Side-chain replacements in a nanobody directed at a bacterial minor capsid protein

A surface that mixes flexible, polar loops with short stretches of strand poses an awkward chemical problem. Its charged and polar groups are well solvated, so a binder must compensate for the water it displaces while finding enough nonpolar surface to bury. The site considered here lies on a minor capsid protein from bacteria. All structures and outcomes below are computed by a predictive model, and none is measured in an experiment.

Target sequence: MAKPMRRSLLIHTVEYLEYKGEDDSWGGSDNYAEPVKLERVRIEPKKTFVSNGNGDSVVMQTLLFHDAVHSTPITFKEKSKVIFNGKEMTVSKVSDFYDRSRLHHVEVALV

Starting nanobody: QVQLQESGGGLVQAGGSLRLSCAASGTISLILKAGWYRQAPGKERELVASILLLTTTNYADSVKGRFTISRDNAKNTVYLQMNSLKPEDTAVYYCAVKAYLSSRYGGPPPYWGQGTQVTVSS

Co-folded model of the target and the binder:
């Protein structure tokens, strides 16, 4: 069984607003749940290569790491919002990582 | 619950500028979305500009490049900077705010201000 992510790496707190679908009553804006604090997560930049047939491009992407044992329990949903240090980001991808049959951690791509 | 106070309207010559303010008061945990609508006599109310959370903005085509919406979270205040004003911008401008006061499924209804008159003369 793989160990949980070390708590010493899980030093960030973010606000998370779950996506609740579209709301046309206001000119087509999306709707979100009230913010919740997610404690003991980790925010990191990550280089991502994008190939276009002529060469690779590097795109900087923000990742949120959520440990199944230590982090504030939550289920992430695409299109949700994350606010960290006054910066608003959108959940673009949620990747679950399992150890055998148990969720070990979640990686959340933010744009 | 939420009270909106608009200010900054008035009379201005074409080509001029105005800055509208909308101060929100009450027990507010988060302003999720804020916007400015306008209604000219004999016309339907139309969206002018909106801001979702901190940075996601939307503008009517007729005001793009001339109007800028912004917000100051510390003051719970939303602004509309209106530049290069035209007579066709003449209308009553309404502030609208979607704000959380407590946890709620499905999101909060919008709150509306009483409006402020903007008149652009030739």

Residues are numbered sequentially along each chain, without an antibody numbering scheme, and belong to the nanobody unless marked as the target's. Each round modifies the parent sequence, meaning the best design so far. The starting nanobody has no reliably predicted binding mode.

1. The replacement is leucine 52 to glutamate, in CDR2, where the parent has no contacts that can be assigned. The variant ranks worse and is set aside. It cannot be placed reliably on the target either, so the structures offer no explanation.

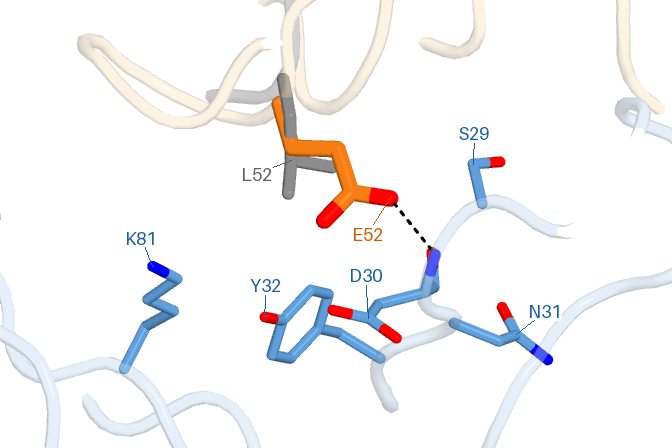
Leucine 52 to glutamate, with target Ser29, Asp30 and Tyr32; in the close-ups, old side chains are gray, new ones orange and target residues blue. These views use one predicted model apiece and draw its polar contacts as dashes; the discussion ignores those that don't recur across predictions.

2. Two replacements enter together: lysine 33 to leucine in CDR1 and tyrosine 100 to arginine in CDR3. Neither original residue has a defined partner. The pair is disfavored by the calculation. The binding mode remains uncertain, and the loss cannot be assigned to either change.

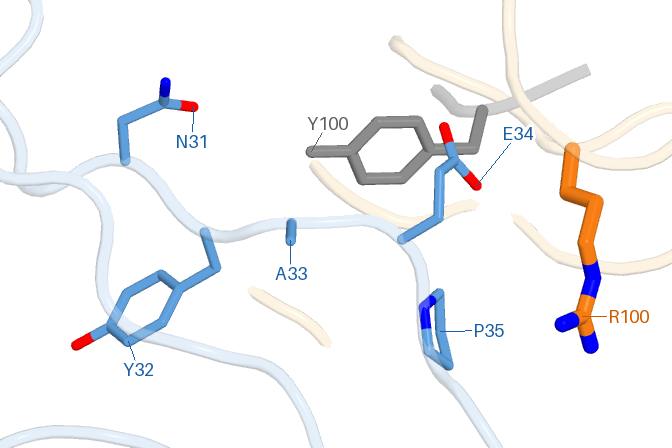
Tyrosine 100 to arginine, with target Asn31, Tyr32 and Glu34.

3. The same unplaced parent receives leucine 30 to phenylalanine in CDR1 and valine 97 to alanine in CDR3. The result is a predicted gain, and this becomes the parent sequence. A credible complex emerges, with Phe30 lying against target Leu17 and Pro35, and Ala97 grazing target Trp26. An aromatic ring plausibly suits that nonpolar patch, although the two effects are not separated.

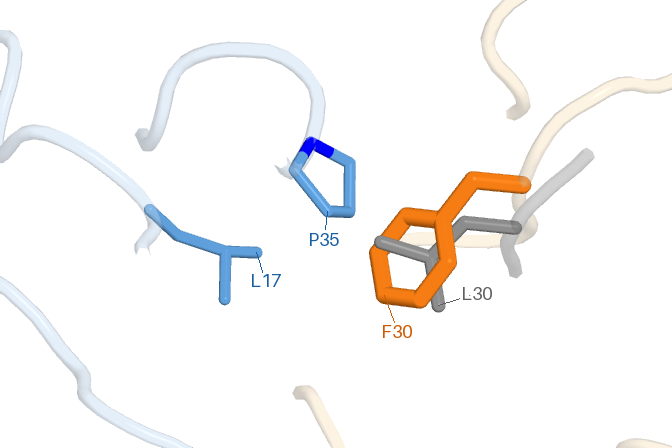
Leucine 30 to phenylalanine, with target Leu17 and Pro35.

4. Next comes leucine 32 to valine, at a CDR1 position that rests against target Tyr32. Predicted affinity decreases, and the model no longer settles on a complex. Valine is shorter and branches next to the backbone, so it may fail to reach the ring as leucine does.

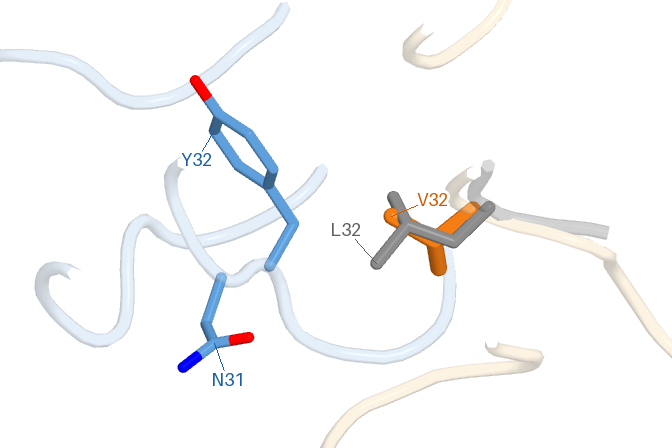
Leucine 32 to valine, with target Asn31 and Tyr32.

5. This round combines serine 29 to glutamate, leucine 52 to valine and leucine 54 to tryptophan. Ser29 hydrogen-bonds to target Glu34, while Leu52 brushes target Asp30, Tyr32 and Glu88. Leu54 contacts target Ile83 and Gly86 and forms a backbone hydrogen bond to target Glu88. The predicted loss is large, with no dependable binding mode. A carboxylate facing target Glu34 could be repulsive, but the other replacements may also contribute.

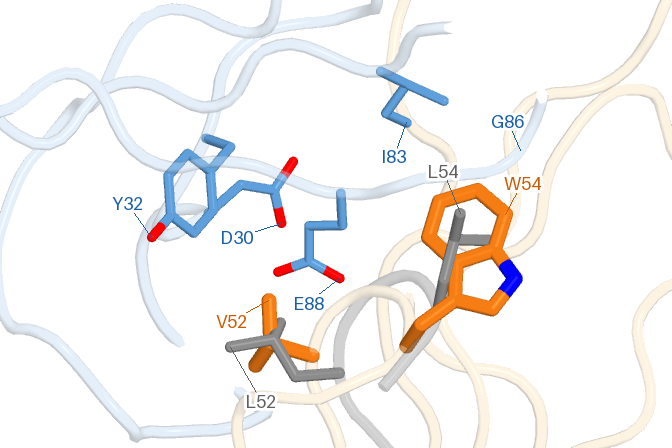
Leucine 54 to tryptophan and leucine 52 to valine, with target Tyr32, Ile83 and Glu88.

6. The replacement phenylalanine 30 to methionine alters the residue covering target Leu17 and Pro35. The ranking is essentially unchanged, and the parent stays. Met30 retains only the proline contact, while Tyr100 now meets both target residues and Leu101 reaches target Asn31. Hydrogen bonds from Ser29, Lys33 and Tyr100 disappear, so the new packing may simply offset what is lost.

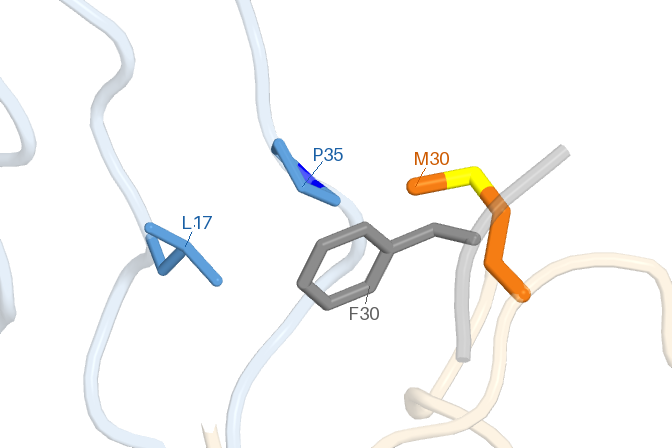
Phenylalanine 30 to methionine, with target Leu17 and Pro35.

7. The replacements are lysine 33 to glycine, tyrosine 100 to phenylalanine and leucine 101 to isoleucine. Lys33 lies against target Trp26 and hydrogen-bonds to target Ser29. Tyr100 bonds to the backbone of target Tyr32 and contacts target Ala33 and Glu34, the latter also grazed by Leu101. The calculation shows no clear preference, so the parent is kept. Gly33 makes no lasting contact, but Phe100 spreads across target Tyr32 to Pro35 and Leu17, taking over the patch from Phe30. Ile101 meets target Lys20 and Asn31 and pairs with the backbone of target Tyr32. The rearranged interface appears to trade one set of contacts for a comparable one.

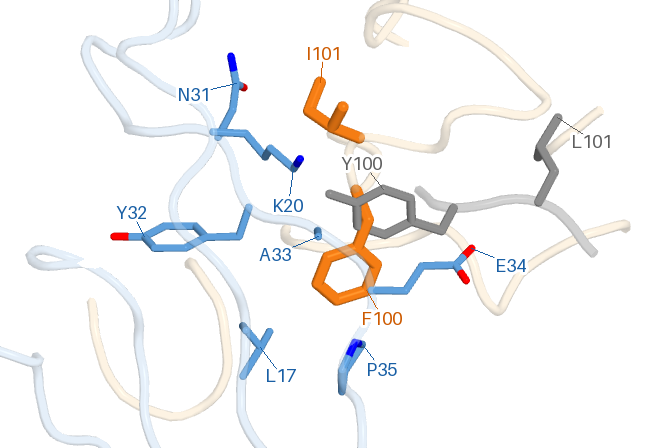
Tyrosine 100 to phenylalanine and leucine 101 to isoleucine, with target Leu17, Tyr32 and Pro35, the old binder being laid onto the new pose.

8. In CDR3, lysine 98 to tryptophan changes a residue that forms a salt bridge with target Asp23 and leans on target Trp26. The variant is far less likely to bind, by the model, and has no reliable placement. A bulky indole probably fits poorly against this polar loop.

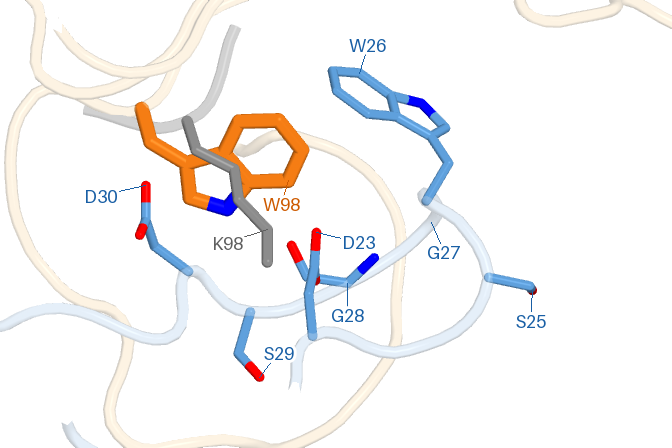
Lysine 98 to tryptophan, with target Asp23, Ser25 and Trp26.

9. The replacement is leucine 52 to isoleucine, at a position only lightly touching target Asp30, Tyr32 and Glu88. The variant ranks worse, and the complex becomes uncertain. Because the residues are isomers, shape probably matters here, though such light contacts explain little.

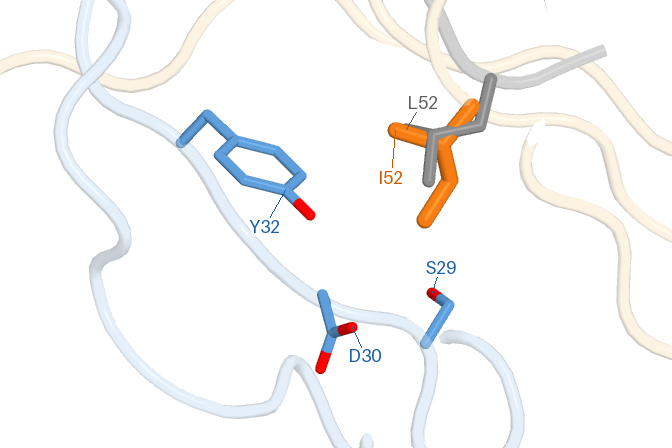
Leucine 52 to isoleucine, with target Ser29, Asp30 and Tyr32.

10. This round joins lysine 33 to tyrosine, leucine 52 to isoleucine and leucine 54 to asparagine. The original residues respectively contact target Trp26 and Ser29, skim the area around target Tyr32, and meet target Ile83, Gly86 and Glu88. Predicted affinity decreases sharply, and no trustworthy complex remains. Ile52 is already disfavored alone; the further loss cannot be divided between the other two.

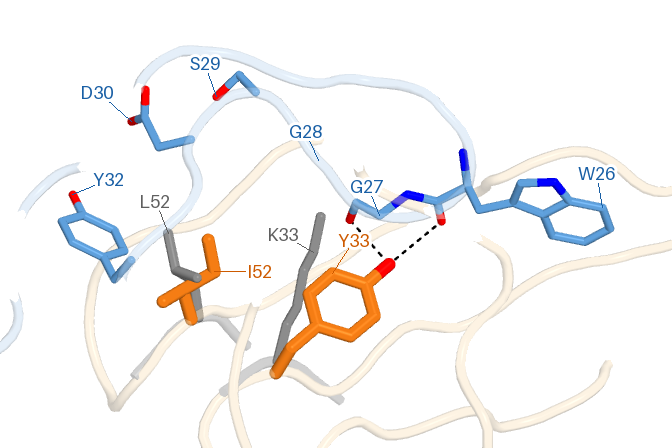
Lysine 33 to tyrosine and leucine 52 to isoleucine, with target Trp26, Ser29 and Tyr32.

11. Now tyrosine 100 to arginine is made alone, exchanging the residue that bonds to the backbone of target Tyr32 and lies on target Ala33 and Glu34. A predicted loss follows, with no well-defined binding mode. Arginine could in principle pair with the glutamate, but a flat aromatic ring seems to serve this surface better.

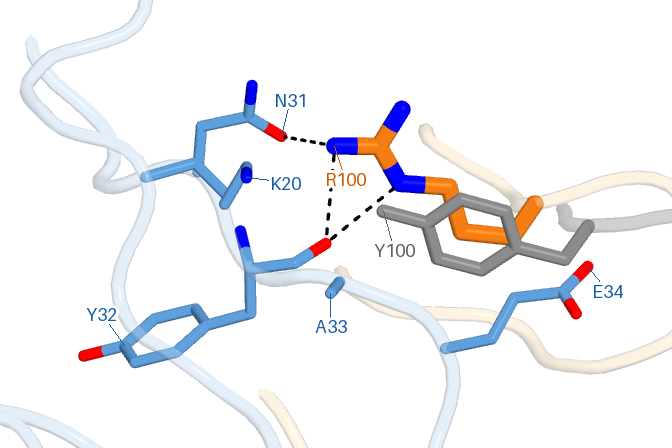
Tyrosine 100 to arginine, with target Tyr32, Ala33 and Glu34.

12. The replacements are leucine 54 to asparagine, alanine 97 to valine and lysine 98 to asparagine. Leu54 contacts target Ile83, Gly86 and Glu88; Ala97 grazes target Trp26; and Lys98 touches that tryptophan while pairing with target Asp23. The combination is strongly favored by the calculation and becomes the parent sequence. Asn54 keeps only the backbone hydrogen bond to target Glu88, while Val97 and Asn98 stay beside target Trp26. Lys33 takes over the salt bridge with target Asp23 and bonds to the backbone of target Asp30, and framework Tyr37 bonds to that of target Ser25. A smaller residue at 98 may let the target loop settle closer, but no single replacement can be credited.

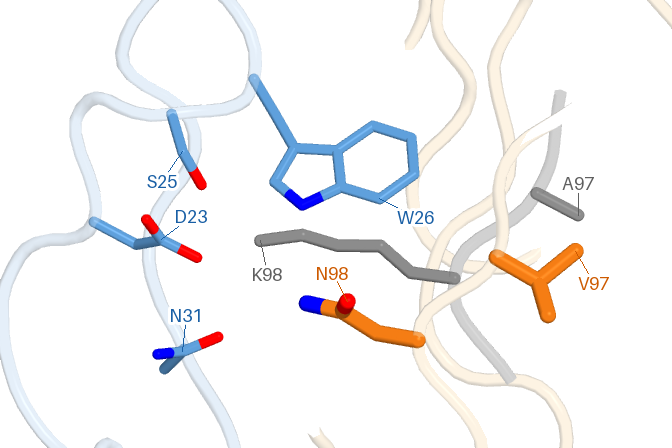
Lysine 98 to asparagine and alanine 97 to valine, with target Asp23, Ser25 and Trp26.

13. The round introduces leucine 52 to phenylalanine, at a position now resting on target Tyr32. The variant ranks far worse. Phe52 keeps that contact and adds target Ser29, but Lys33 and Tyr37 lose their hydrogen bonds to the backbone of target Asp30 and Ser25. The larger ring may push the loop out of position.

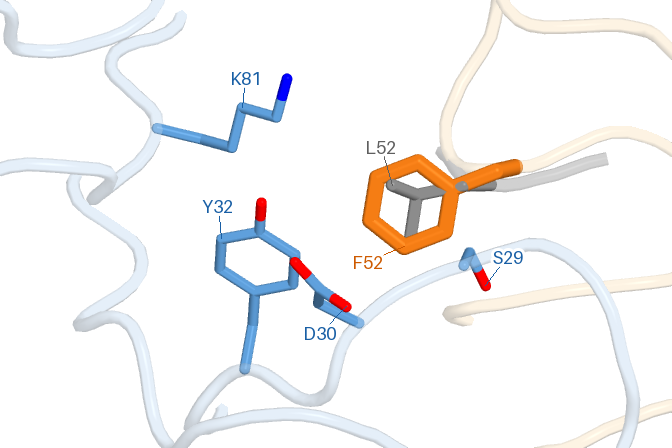
Leucine 52 to phenylalanine, with target Ser29, Asp30 and Tyr32.

14. The replacement leucine 52 to isoleucine returns in the current parent, where the leucine lies against target Tyr32. Predicted affinity decreases. Ile52 touches target Ser29 and Asp30 as well as the tyrosine, yet the bond from Tyr37 to target Ser25 is lost. Additional contacts apparently do not make up for a less suitable shape.

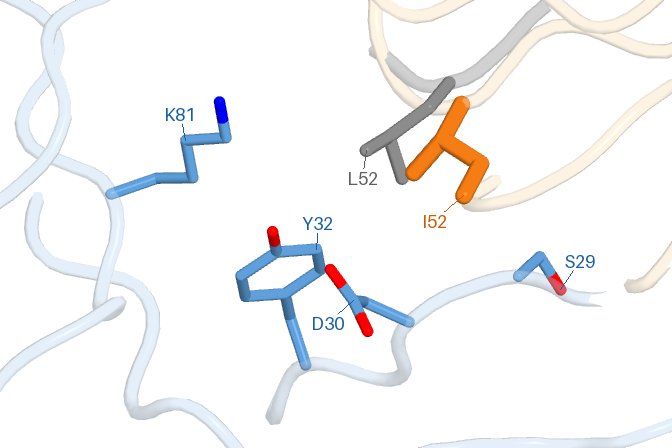
Leucine 52 to isoleucine in the later parent, with target Ser29, Asp30 and Tyr32.

15. CDR1 receives serine 29 to threonine, leucine 32 to isoleucine and lysine 33 to arginine. Ser29 bonds to target Glu34, Leu32 contacts target Tyr32, and Lys33 engages target Asp23, Trp26, Ser29 and Asp30. The outcome is a large predicted loss, and the model cannot place the variant securely. Each replacement preserves chemical class but alters shape, which a closely fitted loop may not tolerate; their individual effects are unresolved.

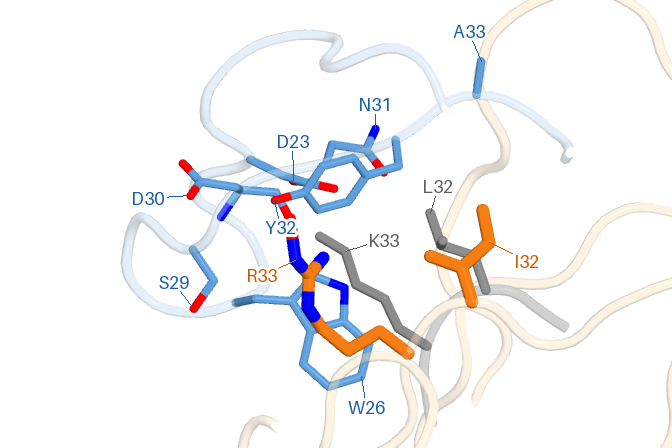
Lysine 33 to arginine and leucine 32 to isoleucine, with target Asp23, Trp26 and Tyr32.

16. In CDR3, proline 109 to tyrosine changes a residue with no persistent target contact. The variant is more likely to bind, by the model, and becomes the parent sequence. Tyr109 makes no persistent contact either. Elsewhere, Phe30 gains target Glu34, Leu32 gains target Asn31, and Lys33 shifts its hydrogen bond from the backbone of target Asp30 to that of Trp26, while Tyr37 releases target Ser25. The benefit is presumably indirect, perhaps through the conformation of CDR3.

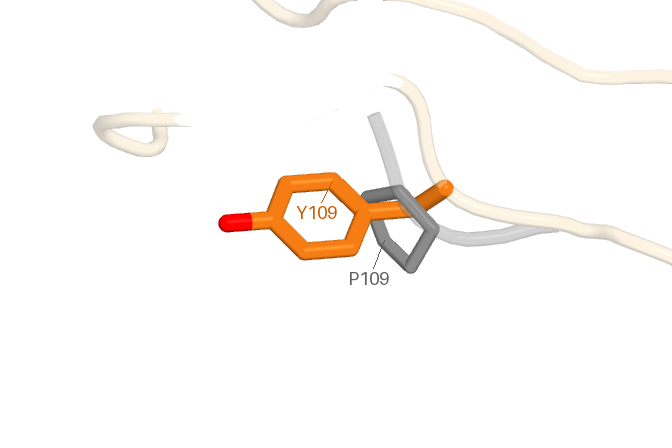
Proline 109 to tyrosine, with no target residue near enough to be drawn.

17. The replacements are serine 29 to tyrosine, phenylalanine 30 to glycine and proline 108 to aspartate. Ser29 bonds to target Glu34, Phe30 covers target Leu17, Glu34 and Pro35, and Pro108 contacts target Asn31. The calculation strongly disfavors the variant and finds no convincing complex. Stripping away the ring and adding a negative charge near an acidic loop are both plausible causes, but neither is isolated.

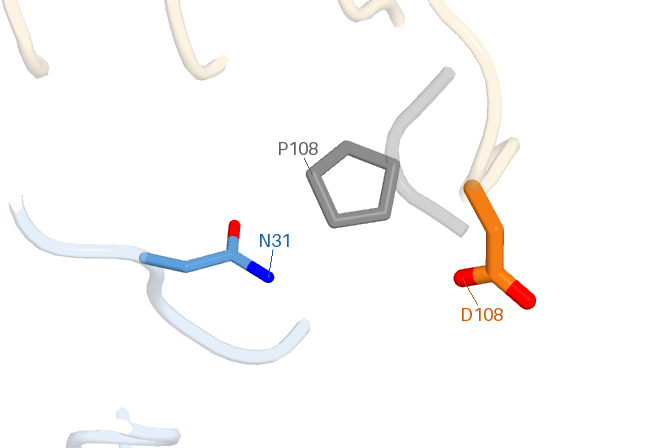
Proline 108 to aspartate, with target Asn31.

18. CDR2 receives serine 50 to isoleucine, leucine 53 to methionine and threonine 56 to arginine. Ser50 skims target Trp26, and Leu53 lies on target Lys81 and Glu88, which Thr56 touches lightly. The variant ranks far worse, and its placement is uncertain. Larger side chains may crowd the interface, though the responsible change is unknown.

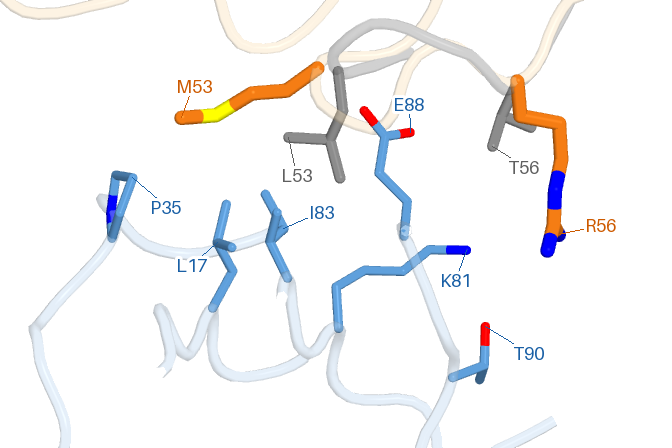
Leucine 53 to methionine and threonine 56 to arginine, laid onto the earlier design's pose, with target Lys81, Ile83 and Glu88.

The best design is that of round 16, which ranks far better than the start and has a confidently predicted interface. It carries Phe30, Asn54, Asn98 and Tyr109, with position 97 restored to valine.

Final sequence: QVQLQESGGGLVQAGGSLRLSCAASGTISFILKAGWYRQAPGKERELVASILLNTTTNYADSVKGRFTISRDNAKNTVYLQMNSLKPEDTAVYYCAVNAYLSSRYGGPYPYWGQGTQVTVSS

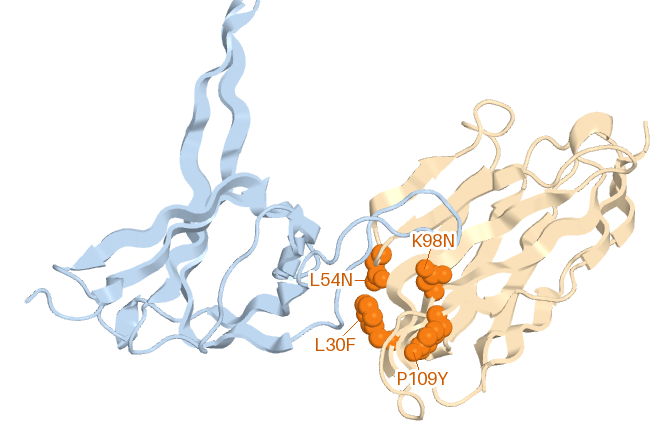
The final complex, with the target pale blue, the nanobody pale orange and side chains that differ from the start shown as orange spheres.

The predictions favor a binder that surrounds target Trp26 and satisfies the polar groups of its loop. In the final model, Lys33, Ala96, Asn98 and framework Tyr37 and Trp112 enclose that tryptophan. Lys33 supplies a positive charge for target Asp23, and the compact amide of Asn98 hydrogen-bonds to target Asp23, Ser25 and Trp26.

Beside this loop, the calculations prefer leucine at both 32 and 52 against target Tyr32, a sizeable nonpolar residue at 30 over target Leu17 and Pro35, and an aromatic ring at 100. A small hydroxyl side chain at 29 meets target Glu34, while Leu53, the Asn54 backbone and Thr55 hold target Glu88, although these positions are never varied alone. Tyrosine is preferred to proline at 109, despite lying away from the target.

The replacements to avoid, on these predictions, are valine at 32, isoleucine, phenylalanine or glutamate at 52, tryptophan at 98 and arginine at 100. Neither chemical similarity nor extra contact ensures a predicted gain at this site, where the exact shape of a side chain appears to count.